# Editing a nanobody against a DUF5606 domain-containing protein

The target is a DUF5606 domain-containing protein from Sediminibacterium sp.: MEYNKLISVTGMSGLFEMLSSKNDGAIVKSLEDNTTKFVSSRIHNFSHLESIEVYTIRENVNLADVFKAMDASKEALPSEKDAAAVKSYFQKVYPDMDFERVYASDMKKMVKWYGVLKANNITIELTEAPEEGE

The starting nanobody, numbered sequentially along its chain: QVQLVETGGGLVQPGGSLRLSCTASGYSFNRAEMNWVRQAPGKGLEWLSGISAGSDFIYYVDSVKGRFTISRDNAKNTLYLQMNSLQPDDTAVYFCARIRQMISPGQRIIYWGQGTQVTVSS

This is the structural model for those sequences.
């Protein structure tokens, strides 16, 4: 299962794999319970995980860069239910993160999603740009 | 610096077709969701269509479904809108838009091009 096929869906918890797309939505599979669902684009916003960014005190970074920093870190992953522990964790693992613009709920979501990625043995790898003269 | 440059607008008769192009630079186009938006004279913005980075998810507003086709060429950093069966109420300035989706819900950063005028007149 490739990182570039993972999506988040507004109004729905967890992460999904895009199985196929239609003009009016997509057929997705939940990484949490393996159920297949049709999700209408008229009701829900889809975001590919590899397109999501995180605010920093410098230029914004791709969410994948935060996950790679978590992979490289020796810090124990906190319970996503402990907001203070989660914030302290990211202060150590990704200190350039903009903690005024990245909320506790966002950090909790990153911890939860990271857990799902690891449970499914997903390699965090961004799609490379096709070679082009510009 | 992010730049979005729309081309391909013009004057066309009702029932005609136009193909809009948007050339992007200054960011990783191949990982970005792209959108077409229009603004008719004296009206607000209307979000017409969006396409995911890999073209694996596409949406349209009902008023253009079946007539407009969004596509992209990631090797050329170019977004397209094929517009068929044009009607006078399609007359508008058409903008290419890049939306940066942040981890924070409800927070999005939007970059706009200068727009290209489409006029459908009998």
């Amino acid at each position: 299962m490739e990182y570039n096929k993972l999506i988040s869906v507004t109004g729905m918890s967890g992460l999904f794999e895009m199985l196929s797309s239609k003009n009016d939505g997509a057929i997705v599979k939940s990484l949490e319970d393996n159920t297949t669902k049709f999700v209408s684009s008229r009701i829900h916003n889809f975001s590919h995980l590899e397109s999501i960014e995180v605010y920093t005190i410098r230029e914004n970074v791709n969410l994948a860069d935060v996950f790679k920093a978590m992979d490289a870190s020796k810090e124990a992953l906190p319970s996503e239910k402990d907001a203070a522990a989660v914030k302290s964790y990211f202060q150590k693992v990704y200190p350039d993160m903009d903690f005024e613009r990245v909320y506790a709920s966002d950090m909790k979501k990153m911890v939860k999603w990271y857990g799902v990625l690891k449970a499914n043995n997903i390699t965090i790898e961004l799609t490379e740009a096709p070679e082009e003269g510009e | 610096q992010v730049q979005l440059v729309e081309t391909g607008g013009g004057l066309v008769q009702p029932g005609g077709s136009l193909r809009l192009s948007c050339t992007a630079s200054g960011y990783s186009f191949n990982r970005a969701e792209m959108n077409w938006v229009r603004q008719a004279p004296g009206k607000g913005l209307e979000w017409l269509s969006g396409i995911s980075a890999g073209s694996d998810f596409i949406y349209y507003v009902d008023s253009v479904k079946g007539r407009f086709t969004i596509s992209r060429d990631n090797a050329k950093n170019t977004l397209y809108l094929q517009m068929n069966s044009l009607q006078p109420d399609d007359t508008a300035v058409y903008f290419c838009a890049r939306i940066r989706q942040m981890i924070s819900p409800g927070q999005r950063i939007i970059y706009w091009g200068q727009g290209t005028q489409v006029t459908v007149s009998s």

All structures and binding outcomes here are computed, and none has been measured.

## Mutant 1: P105Y and Q107W

In the binder's CDR3 loop, P105 grazes target D106 and K109, while Q107 hydrogen-bonds to target Y55 and Y103. What happens when both become aromatic?

Prediction: The modelled interface deteriorates, and the starting design remains the incumbent. Y105 reaches target T10, but W107 only brushes Y55. Losing glutamine's hydrogen bonds may outweigh the new contact.

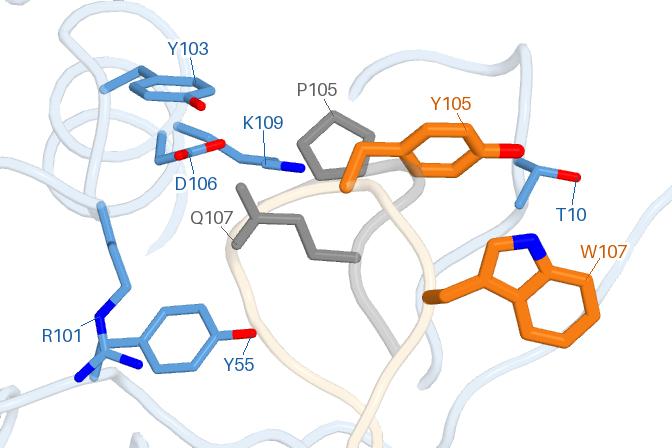
P105Y and Q107W near target T10, Y55 and Y103, with old side chains gray, new ones orange and target residues blue. Each close-up shows one of several predicted models, with close polar atoms joined by dashes; a bond that most other predictions lack is treated as absent in the text.

## Mutant 2: N30Y and R31V

In CDR1, N30 hydrogen-bonds to the target backbone at T127 and E128, while R31 bonds to T127 and touches L126. How do more hydrophobic residues fare?

Prediction: The modelled interface holds about level, so neither edit is kept. Y30 lies along target T127 to P130, and V31 retains L126 while its backbone bonds to target S51. These contacts plausibly offset the lost hydrogen bonds.

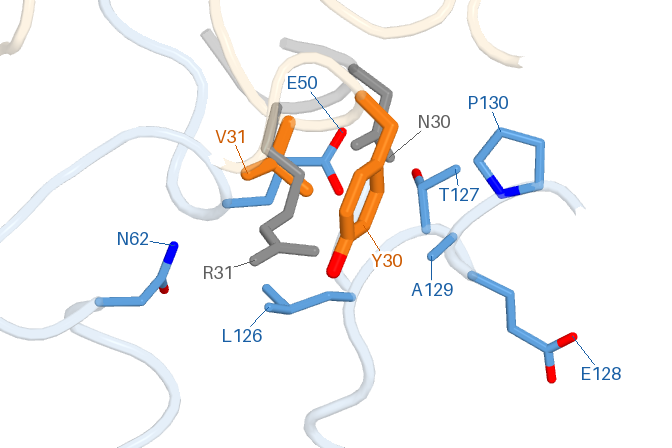
N30Y and R31V beside target L126 through P130.

## Mutant 3: M102Y and I103V

Binder M102 rests against target E53, V54, Y55 and N60, and I103 nestles among target residues including I52, V54, L63, M110 and W113. What follows from enlarging one and shortening the other?

Prediction: The modelled interface deteriorates, and the incumbent stays. Y102 hydrogen-bonds to N60 but leaves V54, while V103 loses V54, L63 and W113. Poorer hydrophobic packing is a likely cause, from either edit or both.

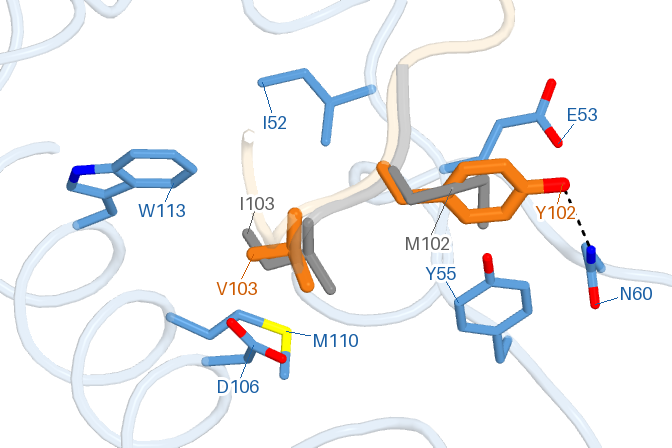
M102Y and I103V with target I52, N60, M110 and W113.

## Mutant 4: D56N and M102F

In CDR2, D56 hydrogen-bonds to target S21 and H48, while CDR3's M102 spans target E53 to Y55 and N60. What if the first loses its charge and the second becomes phenylalanine?

Prediction: Little changes in the modelled interface, and the incumbent stands. N56 bonds instead to the backbone of target N4. F102 keeps all of methionine's partners, suggesting that a ring can fit here.

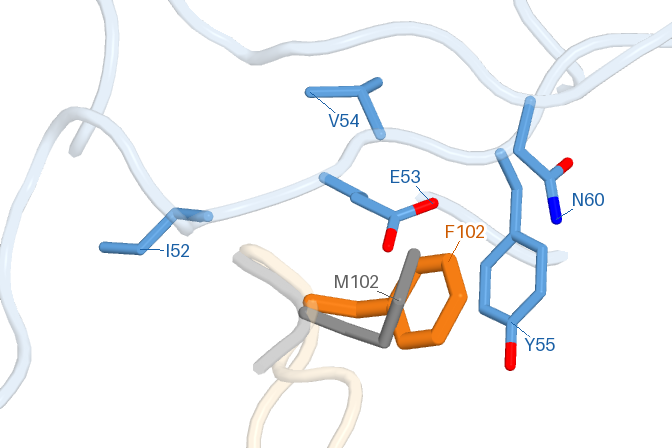
M102F against target E53, V54, Y55 and N60.

## Mutant 5: R31H and P105D

Binder R31 contacts target L126 and T127, and P105 sits loosely by target D106 and K109. What do histidine and aspartate bring?

Prediction: The modelled interface improves greatly, and this mutant becomes the incumbent. D105 forms a salt bridge with K109. H31 keeps arginine's partners, touches target E50 and bonds through its backbone to target S51. The charge pair is a plausible driver, though neither edit is tested alone.

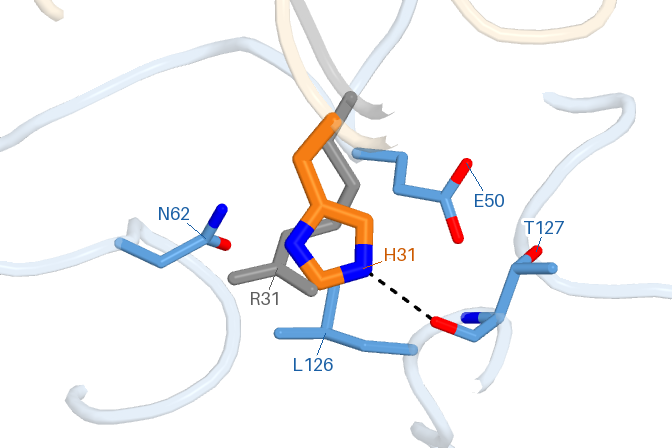
R31H among target E50, L126 and T127.

## Mutant 6: N30R and M102Y

Binder N30 now bonds to the backbone of target T127 and touches A129, while M102 still covers target V54 and its neighbours. How do arginine and tyrosine compare?

Prediction: The modelled interface deteriorates sharply, and both edits are dropped. R30 merely skims target T127 and E128, and Y102 again trades V54 for a hydrogen bond to target N60. Both losses may contribute.

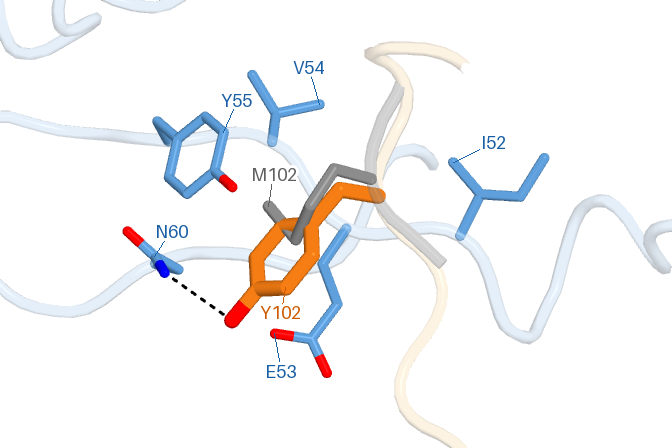
M102Y beside target V54, Y55 and N60.

## Mutant 7: S52N and I103V

Binder S52 hardly reaches target H48, whereas I103 fills the target's hydrophobic pocket. What comes of lengthening the serine and trimming the isoleucine?

Prediction: A large deterioration of the modelled interface leaves the incumbent in place. N52 hydrogen-bonds to H48, but binder D56 loses its own bond there. V103 no longer reaches target L63 or W113. The pair seems to exchange one polar bond for another while underfilling the pocket.

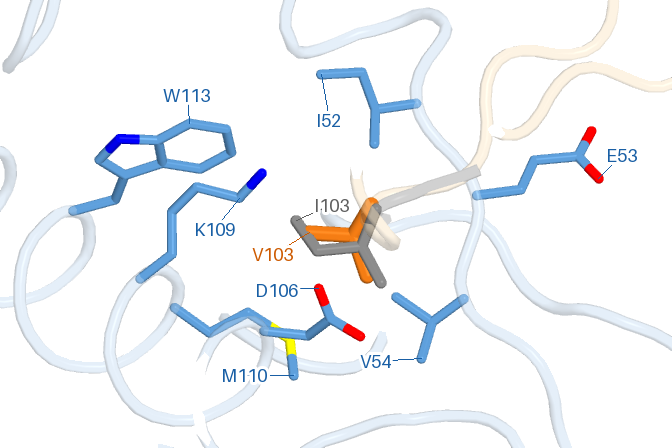
I103V among target I52, V54, M110 and W113.

## Mutant 8: R100V and S104R

Binder R100 forms a salt bridge with target E53, and S104 hydrogen-bonds to target D106. What if arginine leaves one position and appears at the other?

Prediction: The modelled interface improves, and both edits join the incumbent. R104 forms a salt bridge with D106, leans on target Y103 and bonds to the backbone of target R101. V100 still touches E53. The lost bridge may be dispensable because binder R98 also pairs with E53.

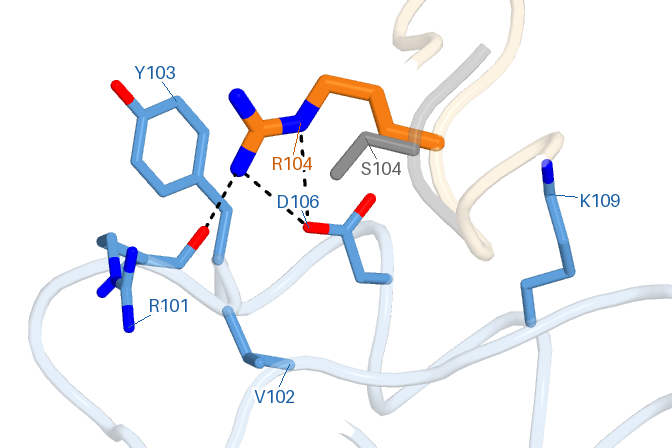
S104R with target R101, Y103 and D106.

## Mutant 9: Q101P and M102Y

Binder Q101 touches target S47 and I52 and shares a backbone hydrogen bond with E53. Next door, M102 lies over target V54. How does the loop respond to proline and tyrosine?

Prediction: The modelled interface deteriorates markedly, so the incumbent is retained. P101 preserves glutamine's contacts, but Y102 loses V54, and binder I103 loses target L63 and its backbone bond to E53. Together the edits may unseat their neighbour.

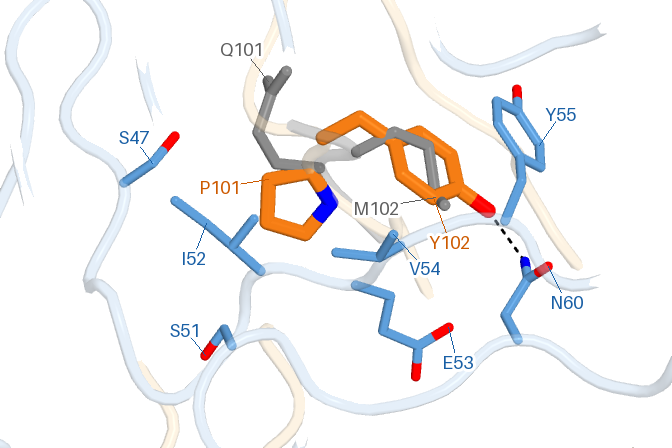
Q101P and M102Y along target S47, I52, E53 and V54.

## Mutant 10: D56N and I103V

Binder D56 now has a salt bridge to target K5 besides its bonds to S21 and H48, and I103 occupies the pocket. What do a neutral amide and a shorter branch do?

Prediction: Neither is kept, as the modelled interface deteriorates. N56 makes only glancing contacts, and V103 loses target I52, L63, W113 and the backbone bond to E53. Since D56N is tolerated in mutant 4, valine is the likelier cause, although the lost K5 bridge could matter.

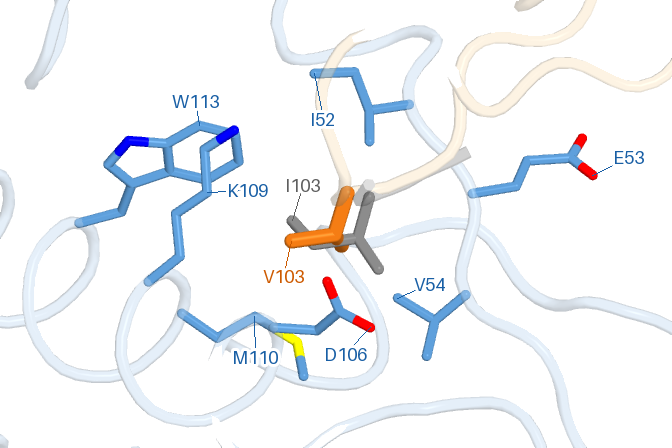
I103V near target I52, E53, M110 and W113.

## Mutant 11: S52T and V100S

Binder S52 grazes target H48, and V100 rests on target E53. What happens with an extra methyl group at one site and a small polar residue at the other?

Prediction: The modelled interface deteriorates severely, and the incumbent stays. T52 meets H48 and S100 hydrogen-bonds to E53, but the nanobody shifts and CDR1 loses bonds to target S51 and T127. The local gains apparently cannot pay for that displacement.

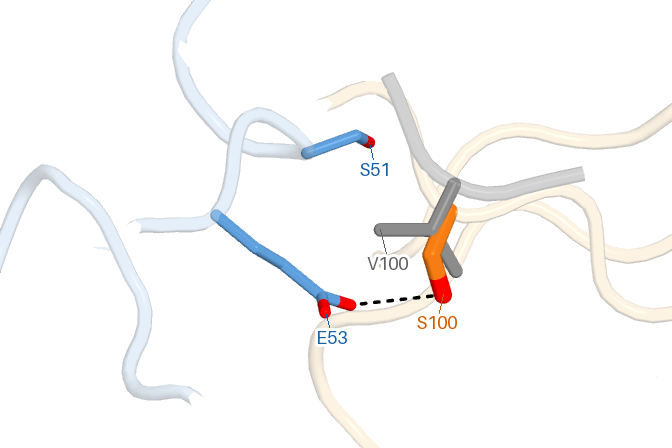
V100S beside target S51 and E53.

## Mutant 12: M102Y and R104N

Binder M102 covers target E53 to Y55, while R104 pairs with target D106 and touches Y103. Where do tyrosine and asparagine lead?

Prediction: They lead to a steep deterioration of the modelled interface and are discarded. N104 hydrogen-bonds to target R101 and D106 but lacks the salt bridge and the Y103 contact, and Y102 again misses V54. Hydrogen bonds seem a poor substitute here for charge pairing and packing.

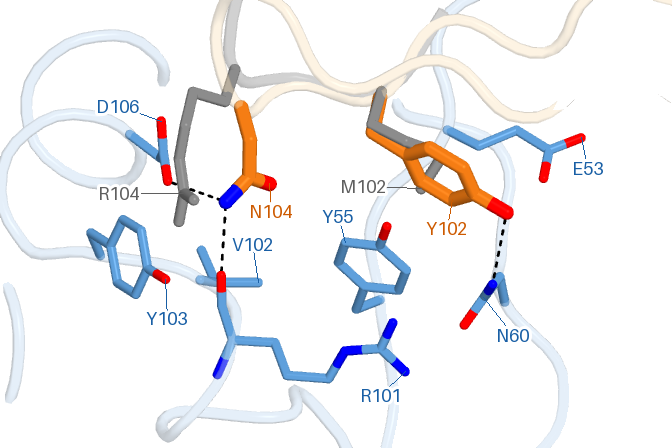
M102Y and R104N with target Y55, N60, Y103 and D106.

## Mutant 13: F57W and Q101P

Binder F57 sits against target M18, G25, S41 and F46, and Q101 against target S47 and I52. What is the effect of a larger ring plus proline?

Prediction: The modelled interface scarcely changes, and the incumbent carries on. W57 exchanges G25 and S41 for target S21, while P101 adds target S51. Proline's tolerance here points toward M102Y as the main problem in mutant 9.

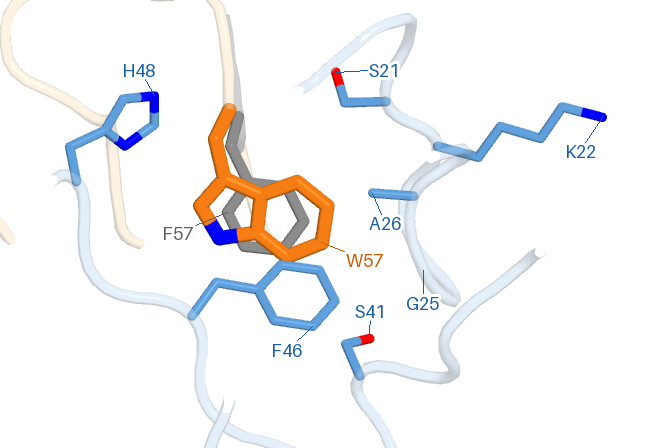
F57W among target S21, G25, S41 and F46.

## Mutant 14: A32T and V100R

Binder A32 brushes target S51, and V100 contacts target E53. What if alanine becomes threonine as the original arginine returns?

Prediction: The modelled interface deteriorates greatly, and neither edit survives. R100 restores its salt bridge, T32 still only brushes S51, and binder Q101 loses target S47. These contacts do not explain so large a change.

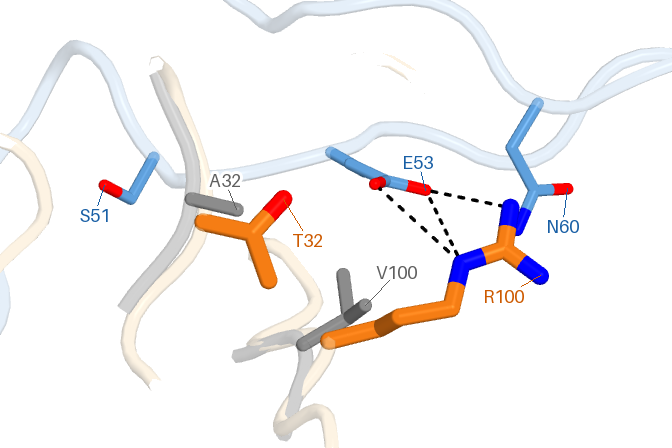
A32T and V100R near target S51, E53 and N60.

## Mutant 15: H31E and V100Y

Binder H31 touches target L126 and hydrogen-bonds to S51 and T127, while V100 lies against target E53. How are an acid and a bulky ring received?

Prediction: The incumbent remains, because the modelled interface deteriorates sharply. E31 keeps L126 but loses the hydrogen bonds, and Y100 hardly meets E53. Repulsion from nearby target E50 and a poor fit for the ring may both contribute.

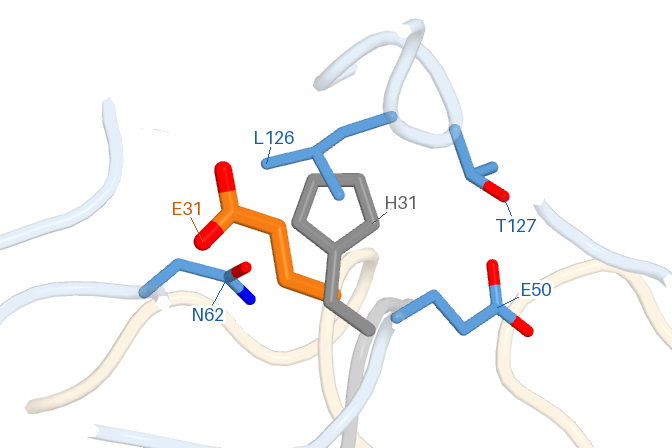
H31E beside target E50, L126 and T127.

## The design with R31H, R100V, S104R and P105D

Mutant 8 is the best overall, with a confidently modelled interface that is greatly improved over the start.

Its sequence: QVQLVETGGGLVQPGGSLRLSCTASGYSFNHAEMNWVRQAPGKGLEWLSGISAGSDFIYYVDSVKGRFTISRDNAKNTLYLQMNSLQPDDTAVYFCARIVQMIRDGQRIIYWGQGTQVTVSS

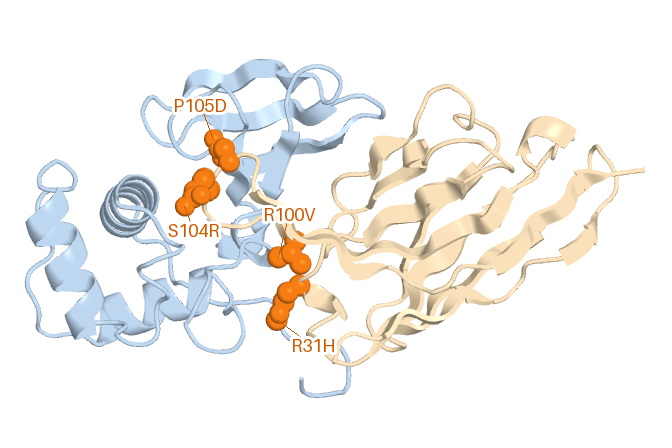
The whole complex, with the target pale blue, the binder pale orange and side chains changed from the start as orange spheres.

What does this target want from a binder? The predictions favor a CDR3 whose backbone pairs with target E53, with isoleucine at binder position 103 to reach target L63 and W113. Position 102 suits methionine or phenylalanine, which both cover target V54. Around this core they favor complementary charges: binder R104 with target D106, binder D105 with target K109, and binder R98 with target E53. Compact valine appears to suit position 100.

Outside CDR3, the favored design holds the backbone of target T127 with binder N30 and H31, keeps binder D56 by target K5 and H48, and sets an aromatic residue at position 57 against target F46.

Because the edits come in pairs, individual preferences are inferences. The predictions argue most consistently against M102Y and I103V, and more tentatively against an acid at binder position 31 or giving up V100 or R104.